# Editing a nanobody against a Streptomyces DUF3223 protein

The starting design is a nanobody of 118 residues, modelled against a patch of helix, strand and loop on a DUF3223 domain-containing protein from Streptomyces. All structures and binding effects described here are computed, not measured in a laboratory.

Target sequence, possibly one domain of the protein: MAIPVDINGEHFPTKAAATQRCQDVLRSYPGQTGSGPGQPEAVTDEAHVAFLTALIARHPDVDEKADGGIAGFKVQVNPEGTGNTRCFYVLRTDGSEADFSFRSCL

Starting nanobody: QLQLVESGGGLVQAGGSLRLSCTASGSSLSMGWFRQGPGKEREFVASILLLVGTTYYADSVKGRFTISRDNAKNTLYLQMNSLKSEDTAVYYCAARGVRRVRPGFDHWGKGTRVTVSS

Predicted starting complex, target first:
């Protein structure tokens, strides 16, 4: 039985559909690709900012991830990861940042 | 090049109200207010994520201060009610440039002074 997900007022009939949407947002910010892994890139599209704001609110640790308030988002390679995987980072109002897993938000 | 100009500071009695304004010359994803009291470090007061309208407040001002934006555009407000002597500070408008990837706000106004007298 599929488990639907609602994010930012948009209905996803399955977690796979919501996963695809998150991956599409990630792919929109490749970080000026070339032969390298890509640079950090700020999320600038209004719809993406709204989506990510609603998405992170679903995270089990949202109080820690968004502590003090959200000032924006970026996509960047996690330096602790493998295969040059890019992930979302929340940029906090106090000048700190944190990565977060979109899978944890679904 | 984003420019921020604050106004509205002044002397006010404890329990009173004051409204600060900040006019921005360009685009930003997030704007906020910070303050620096005598002998203290600059501290966060309130912010707004402009594209979605979500607001955030420091615990010390929650319920007393309201951040808002003028639909006419590029003007941020801070309505300060039930003012206390500990709210005495220079208040700074700050903004985060739309393409900034480093932590923190990178555009700052020169500040406006608020003094709360007993």
């Amino acid at each position: 039985m599929a488990i639907p997900v609602d994010i930012n007022g948009e209905h996803f009939p399955t977690k796979a559909a919501a996963t695809q949407r998150c991956q599409d947002v990630l792919r929109s910010y490749p970080g000026q690709t070339g032969s390298g892994p890509g640079q950090p890139e700020a999320v600038t599209d209004e719809a993406h900012v709204a989506f990510l704001t609603a998405l992170i609110a679903r995270h089990p640790d949202v109080d820690e991830k968004a502590d003090g308030g959200i000032a924006g988002f970026k996509v960047q390679v996690n330096p602790e990861g493998t295969g040059n995987t890019r992930c979302f980072y929340v940029l906090r109002t106090d000048g700190s940042e944190a990565d977060f897993s979109f899978r944890s938000c679904l | 090049q984003l420019q921020l100009v604050e106004s509205g500071g002044g002397l006010v009695q404890a329990g009173g109200s004051l409204r600060l304004s900040c006019t921005a010359s360009g685009s930003s994803l997030s704007m906020g207010w910070f303050r620096q009291g005598p002998g203290k470090e600059r501290e966060f007061v309130a912010s707004i994520l402009l594209l979605v309208g979500t607001t955030y407040y420091a615990d010390s001002v929650k319920g007393r201060f309201t951040i808002s934006r003028d639909n006419a555009k590029n003007t941020l407000y801070l309505q300060m009610n039930s003012l206390k002597s500990e709210d005495t500070a220079v208040y700074y408008c700050a903004a985060r440039g739309v393409r900034r990837v480093r932590p923190g706000f990178d555009h700052w106004g020169k500040g406006t002074r608020v003094t709360v007298s007993s």

Residues are numbered sequentially along each chain, not by an antibody scheme. The binder's Leu49, Leu51 and Val52 lie against the target helix carrying Glu46, Val49 and Ala50. Binder Ser30, Leu49, Tyr56 and Arg96 gather around the target's Gly69 to Ala71. Binder Val101 reaches the region around target Ala42, while binder Pro103 and Phe105 cover the target's stretch from Thr93 to Glu97. This design is the current lead, and each candidate is built on the lead and compared with it.

## Methionine in place of Pro103

Binder Pro103 rests against target Gly95 and Glu97. Does methionine here hurt or help binding?

Result: It hurts, in the prediction. The candidate has no reliable pose from which to read contacts, but proline's ring may hold the binder loop in a useful shape.

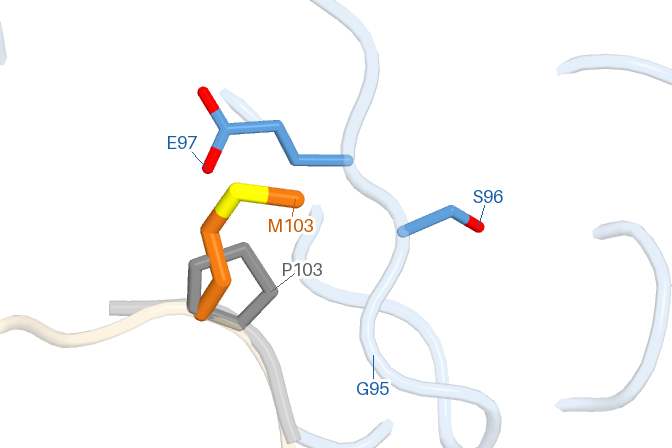
Methionine in place of Pro103, with the old side chain gray, the new one orange, and target Gly95, Ser96 and Glu97 blue. Dashes in these pictures mark polar contacts in a single prediction; the discussion ignores those that don't recur across predictions.

## Glycine in place of Ser30

Binder Ser30 touches Ala71 on a target strand. Would glycine help or hurt the interaction?

Result: It is predicted to hurt badly, and the binder's placement becomes uncertain. Glycine removes the side chain and loosens the backbone, and either could be responsible.

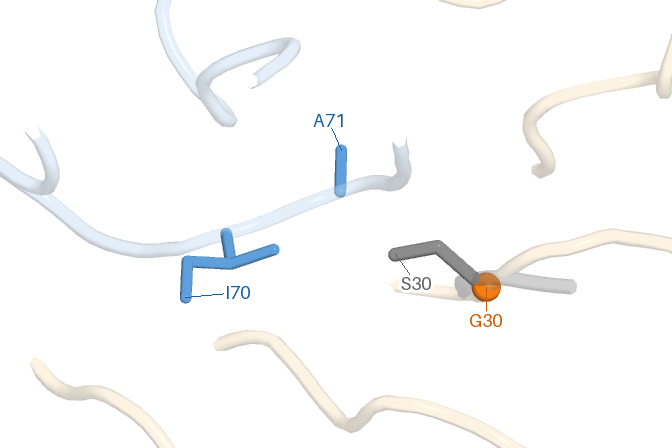
Glycine in place of Ser30, overlaid on the lead's pose beside target Ile70 and Ala71.

## Phenylalanine in place of Gly104

Binder Gly104 only grazes target Gly95. Can I put phenylalanine here without losing binding?

Result: No, predicted binding drops. No dependable pose emerges. The ring may lack room, or the loop may need a backbone shape that glycine adopts more easily.

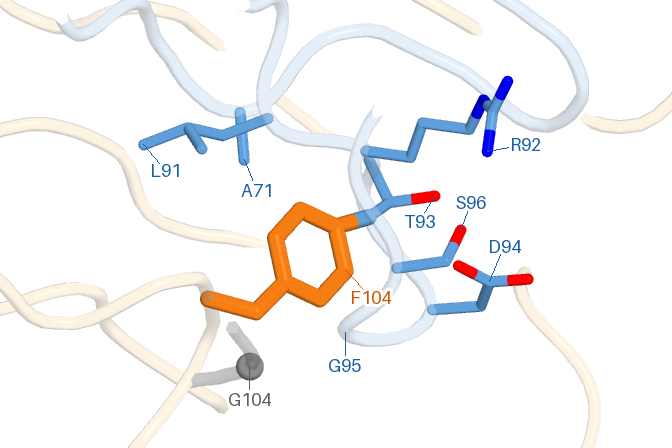
Phenylalanine in place of Gly104, with target Ala71 and Leu91 through Ser96.

## Lysine in place of Val101

Binder Val101 lies against target Pro40, Glu41 and Ala42, and its backbone hydrogen-bonds to target Lys74. Does lysine hurt or help binding?

Result: It hurts predicted binding severely. The new contacts are unknown, though a long, positive side chain might sit poorly near target Lys74, even with a glutamate close by.

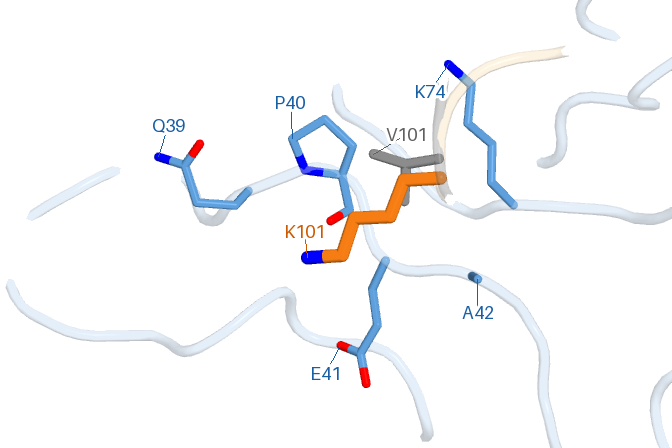
Lysine in place of Val101, overlaid on the lead's pose near target Pro40, Glu41, Ala42 and Lys74.

## Aspartate in place of Ser30

Binder Ser30 offers target Ala71 a small, neutral side chain. Would negatively charged aspartate help or hurt?

Result: It would hurt, by a large computed margin, leaving no trustworthy pose. Since glycine also fares badly, the position may need a small polar group without a charge.

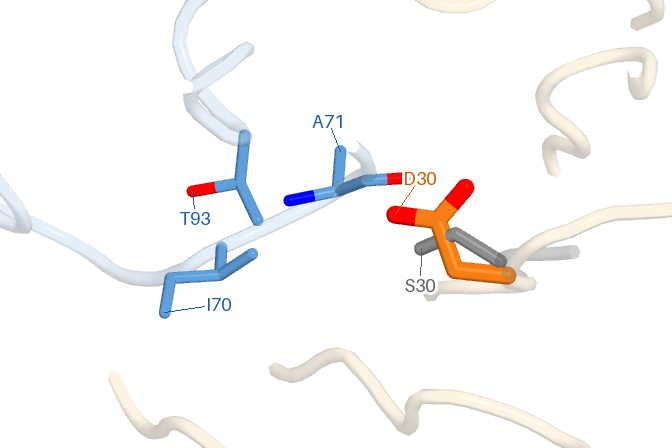
Aspartate in place of Ser30, overlaid on the lead's pose with target Ile70, Ala71 and Thr93.

## Serine in place of Pro103

The ring of binder Pro103 meets target Gly95 and Glu97. Can I swap in the small, polar serine and keep binding?

Result: No, binding is expected to fall, and the pose is unclear. Both a long and a short replacement do worse, suggesting that proline's rigidity matters more than its size.

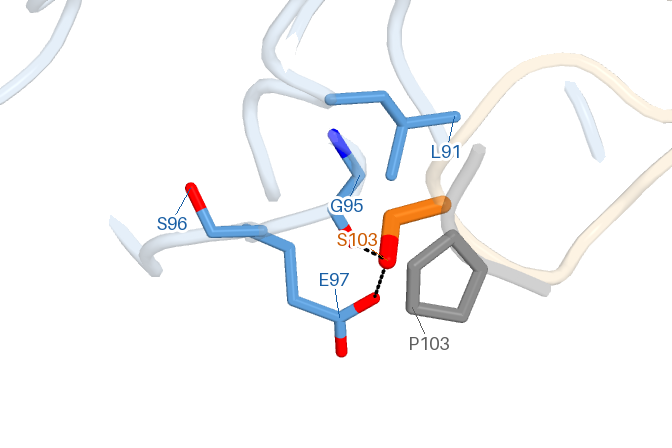
Serine in place of Pro103, near target Leu91, Gly95, Ser96 and Glu97.

## Glycine in place of Leu49

Binder Leu49 spans the target's Val49, Ile70 and Ala71. Does glycine hurt or help binding?

Result: It hurts modelled binding. The candidate cannot be placed with confidence, but removing the side chain probably leaves this hydrophobic patch poorly covered.

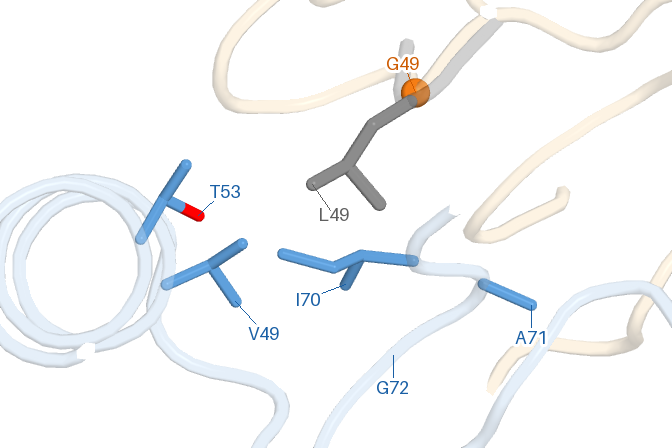
Glycine in place of Leu49, overlaid on the lead's pose with target Val49, Thr53, Ile70 and Ala71.

## Glutamate in place of Phe105

Binder Phe105 leans on Thr93 in a target loop. Would glutamate help or hurt the interaction?

Result: It would hurt greatly, according to the prediction, which settles on no clear arrangement. A flexible, charged side chain is probably a poor substitute for a broad aromatic face.

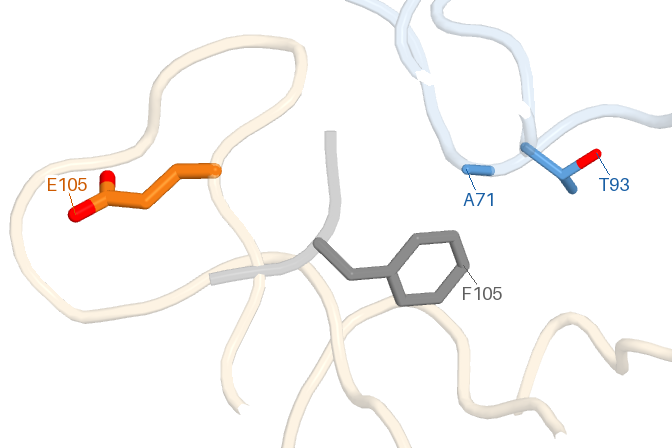
Glutamate in place of Phe105, overlaid on the lead's pose beside target Ala71 and Thr93.

## Isoleucine in place of Arg96

Binder Arg96 contacts target Ala71 and Leu91. Can I use isoleucine without losing binding?

Result: Yes, binding is predicted to improve, and this candidate becomes the current lead. Ile96 keeps the contact with target Ala71 and gives up Leu91. Elsewhere, binder Ser30 gains a hydrogen bond to the backbone of target Ala71, binder Leu29 meets target Ala42, and binder Leu51 reaches target Thr44. A compact, uncharged side chain may suit this nonpolar spot and let neighbouring loops settle against the target.

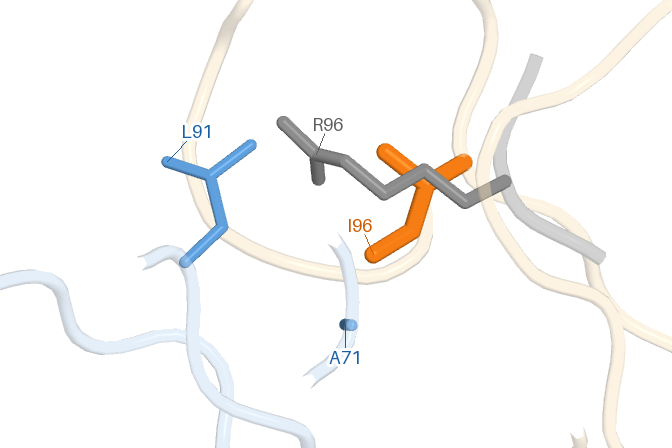
Isoleucine in place of Arg96, with target Ala71 and Leu91.

## Glycine in place of Tyr56

In the current lead, binder Tyr56 lies along target Gly69 and Ile70 and hydrogen-bonds to the Ile70 backbone. Does glycine hurt or help binding?

Result: It hurts, with a steep predicted loss and no dependable pose. The likely cost is losing both the ring's packing and the hydrogen bond.

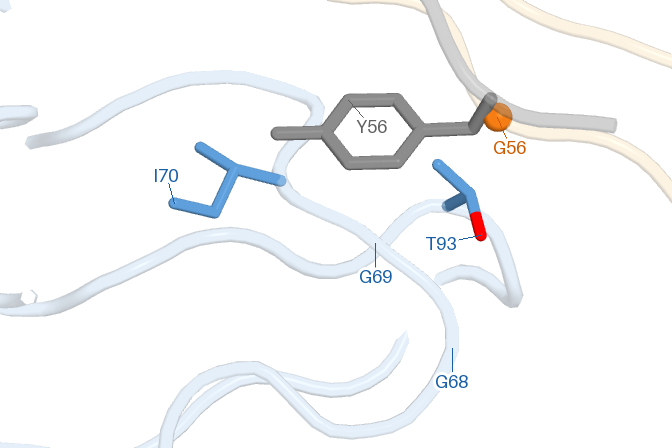
Glycine in place of Tyr56, near target Gly68, Gly69, Ile70 and Thr93.

## Asparagine in place of Phe105

Binder Phe105 still rests on target Thr93. Would the neutral, polar asparagine help or hurt?

Result: It is expected to hurt badly, and its contacts cannot be assigned. With glutamate also unfavorable, loss of the ring seems a better explanation than charge alone.

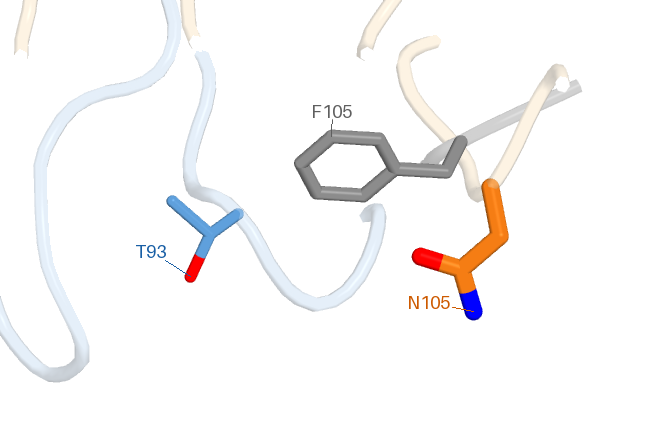
Asparagine in place of Phe105, beside target Thr93.

## Leucine in place of Tyr56

Binder Tyr56 supplies packing and a hydrogen bond at the target's Gly69 and Ile70. Can I substitute hydrophobic leucine and keep binding?

Result: No, computed binding falls sharply, and the pose is uncertain. Hydrophobicity alone appears insufficient, since leucine, like glycine, lacks tyrosine's flat ring and hydroxyl.

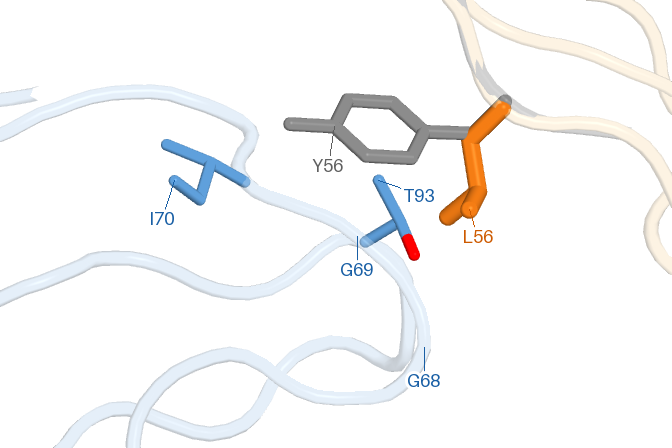
Leucine in place of Tyr56, overlaid on the lead's pose with target Gly68, Gly69, Ile70 and Thr93.

## Valine in place of Leu49

Binder Leu49 bridges Val49 on the target helix and target Ile70 and Ala71. Does valine, one carbon smaller, hurt or help?

Result: It hurts predicted binding greatly. No reliable structure shows why, but valine may be too short to span the patch.

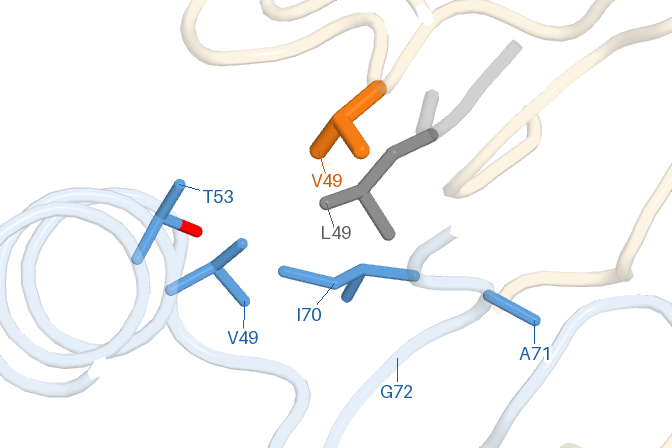
Valine in place of Leu49, with target Val49, Thr53, Ile70 and Ala71.

## Alanine in place of Leu51

Binder Leu51 touches target Thr44, Glu46 and Val49. Would alanine help or hurt the interaction?

Result: It would help, by a large predicted margin. This candidate, carrying Ile96 and Ala51, becomes the current lead. Ala51 still touches target Glu46 and Val49 but no longer Thr44, and binder Val101 loses its contacts with target Ala42 and Lys74. These losses do not explain the gain. Possibly leucine crowds the helix and a methyl group fits more comfortably.

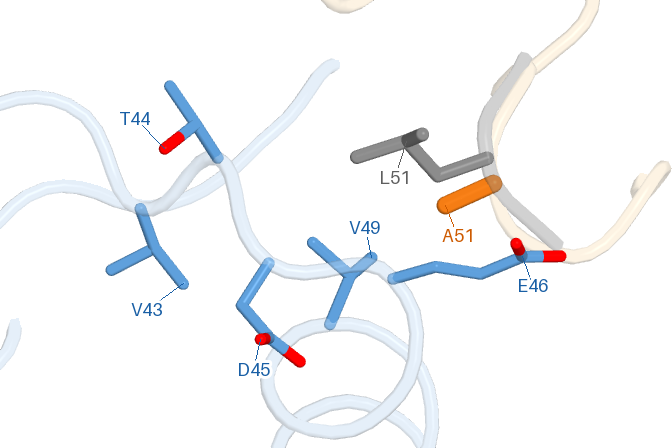
Alanine in place of Leu51, near target Thr44, Asp45, Glu46 and Val49.

## Arginine in place of Ala51

Binder Ala51 sits against the target's acidic Glu46 and nonpolar Val49. Can I introduce positively charged arginine without losing binding?

Result: No, modelled binding drops steeply, and no clear pose remains. Alanine outperforms both leucine and arginine, so limited space probably matters more here than a possible salt bridge.

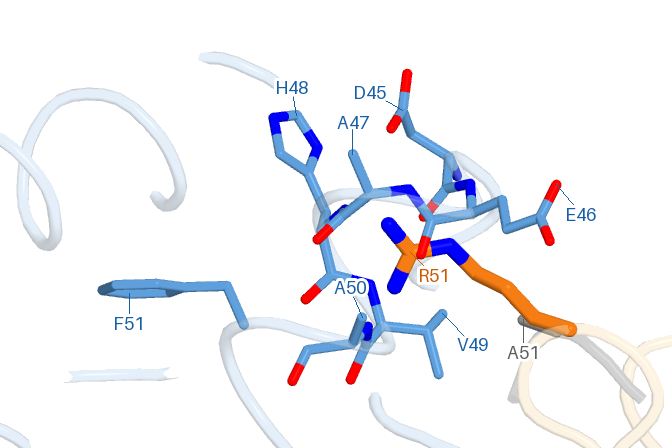
Arginine in place of Ala51, overlaid on the lead's pose along target Asp45 through Phe51.

## Isoleucine in place of Leu49

Binder Leu49 continues to cover target Val49, Ile70 and Ala71. Does its isomer isoleucine hurt or help binding?

Result: It hurts severely in the prediction, leaving the binder's position in doubt. Isoleucine matches leucine in size but, like valine, branches next to the backbone. Together with the glycine result, this suggests that the patch needs leucine's particular shape and reach.

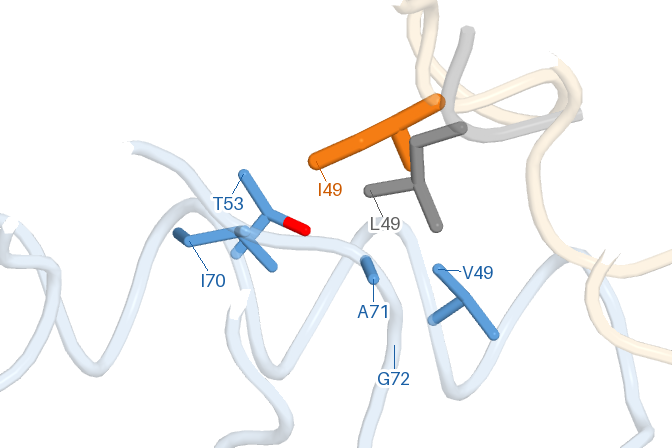
Isoleucine in place of Leu49, with target Val49, Thr53, Ile70 and Ala71.

## Tryptophan in place of Phe105

The ring of binder Phe105 contacts target Thr93. Would the larger tryptophan help or hurt the interaction?

Result: It is predicted to help, and the edit joins the current lead. Trp105 stays against target Thr93 and adds a hydrogen bond to its backbone, while binder Gly104 gains a backbone-to-backbone hydrogen bond with target Gly95. Tryptophan plausibly preserves the aromatic surface that glutamate and asparagine lack, while its ring NH offers a donor that phenylalanine does not have.

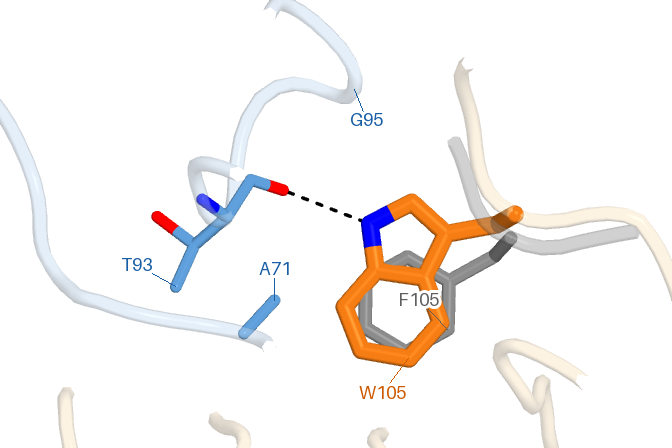
Tryptophan in place of Phe105, near target Ala71, Thr93 and Gly95.

## The design with Ala51, Ile96 and Trp105

The best design overall has alanine in place of Leu51, isoleucine in place of Arg96 and tryptophan in place of Phe105. Its predicted binding is far better than that of the starting nanobody, and its interface is modelled with confidence.

Final sequence: QLQLVESGGGLVQAGGSLRLSCTASGSSLSMGWFRQGPGKEREFVASILLAVGTTYYADSVKGRFTISRDNAKNTLYLQMNSLKSEDTAVYYCAAIGVRRVRPGWDHWGKGTRVTVSS

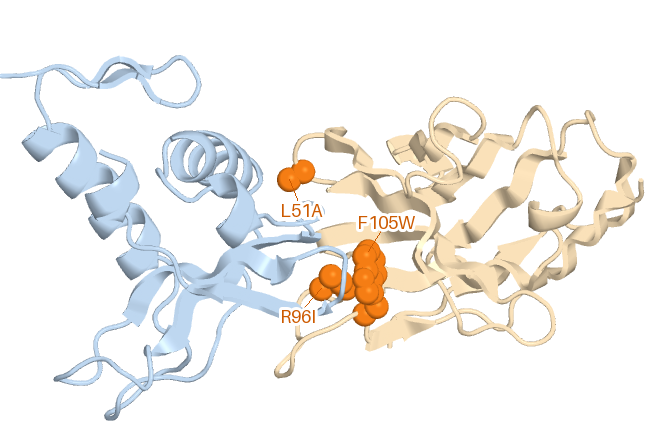
The whole final complex, with the target pale blue, the binder pale orange and the side chains that differ from the start as orange spheres.

## What this target wants from a binder

The predictions favor closely fitted nonpolar side chains over the target's Val49, Ile70 and Ala71, supported by hydrogen bonds to the target backbone. On the binder, that means leucine specifically at 49, isoleucine over arginine at 96, serine at 30 and tyrosine at 56. Facing the helix at target Glu46 and Val49, binder position 51 does best with a small alanine.

Along the target's Thr93 to Glu97, the predictions favor proline at binder position 103, glycine at 104 and an aromatic ring at 105, with tryptophan ahead of phenylalanine.

In the binder, they disfavor bulk at 51 or 104, shortening or rebranching Leu49, stripping the side chain from Ser30, and removing the rings at 56, 103 or 105. Every charge introduced, at 30, 51, 101 or 105, greatly weakens predicted binding, even where an opposite charge lies nearby on the target.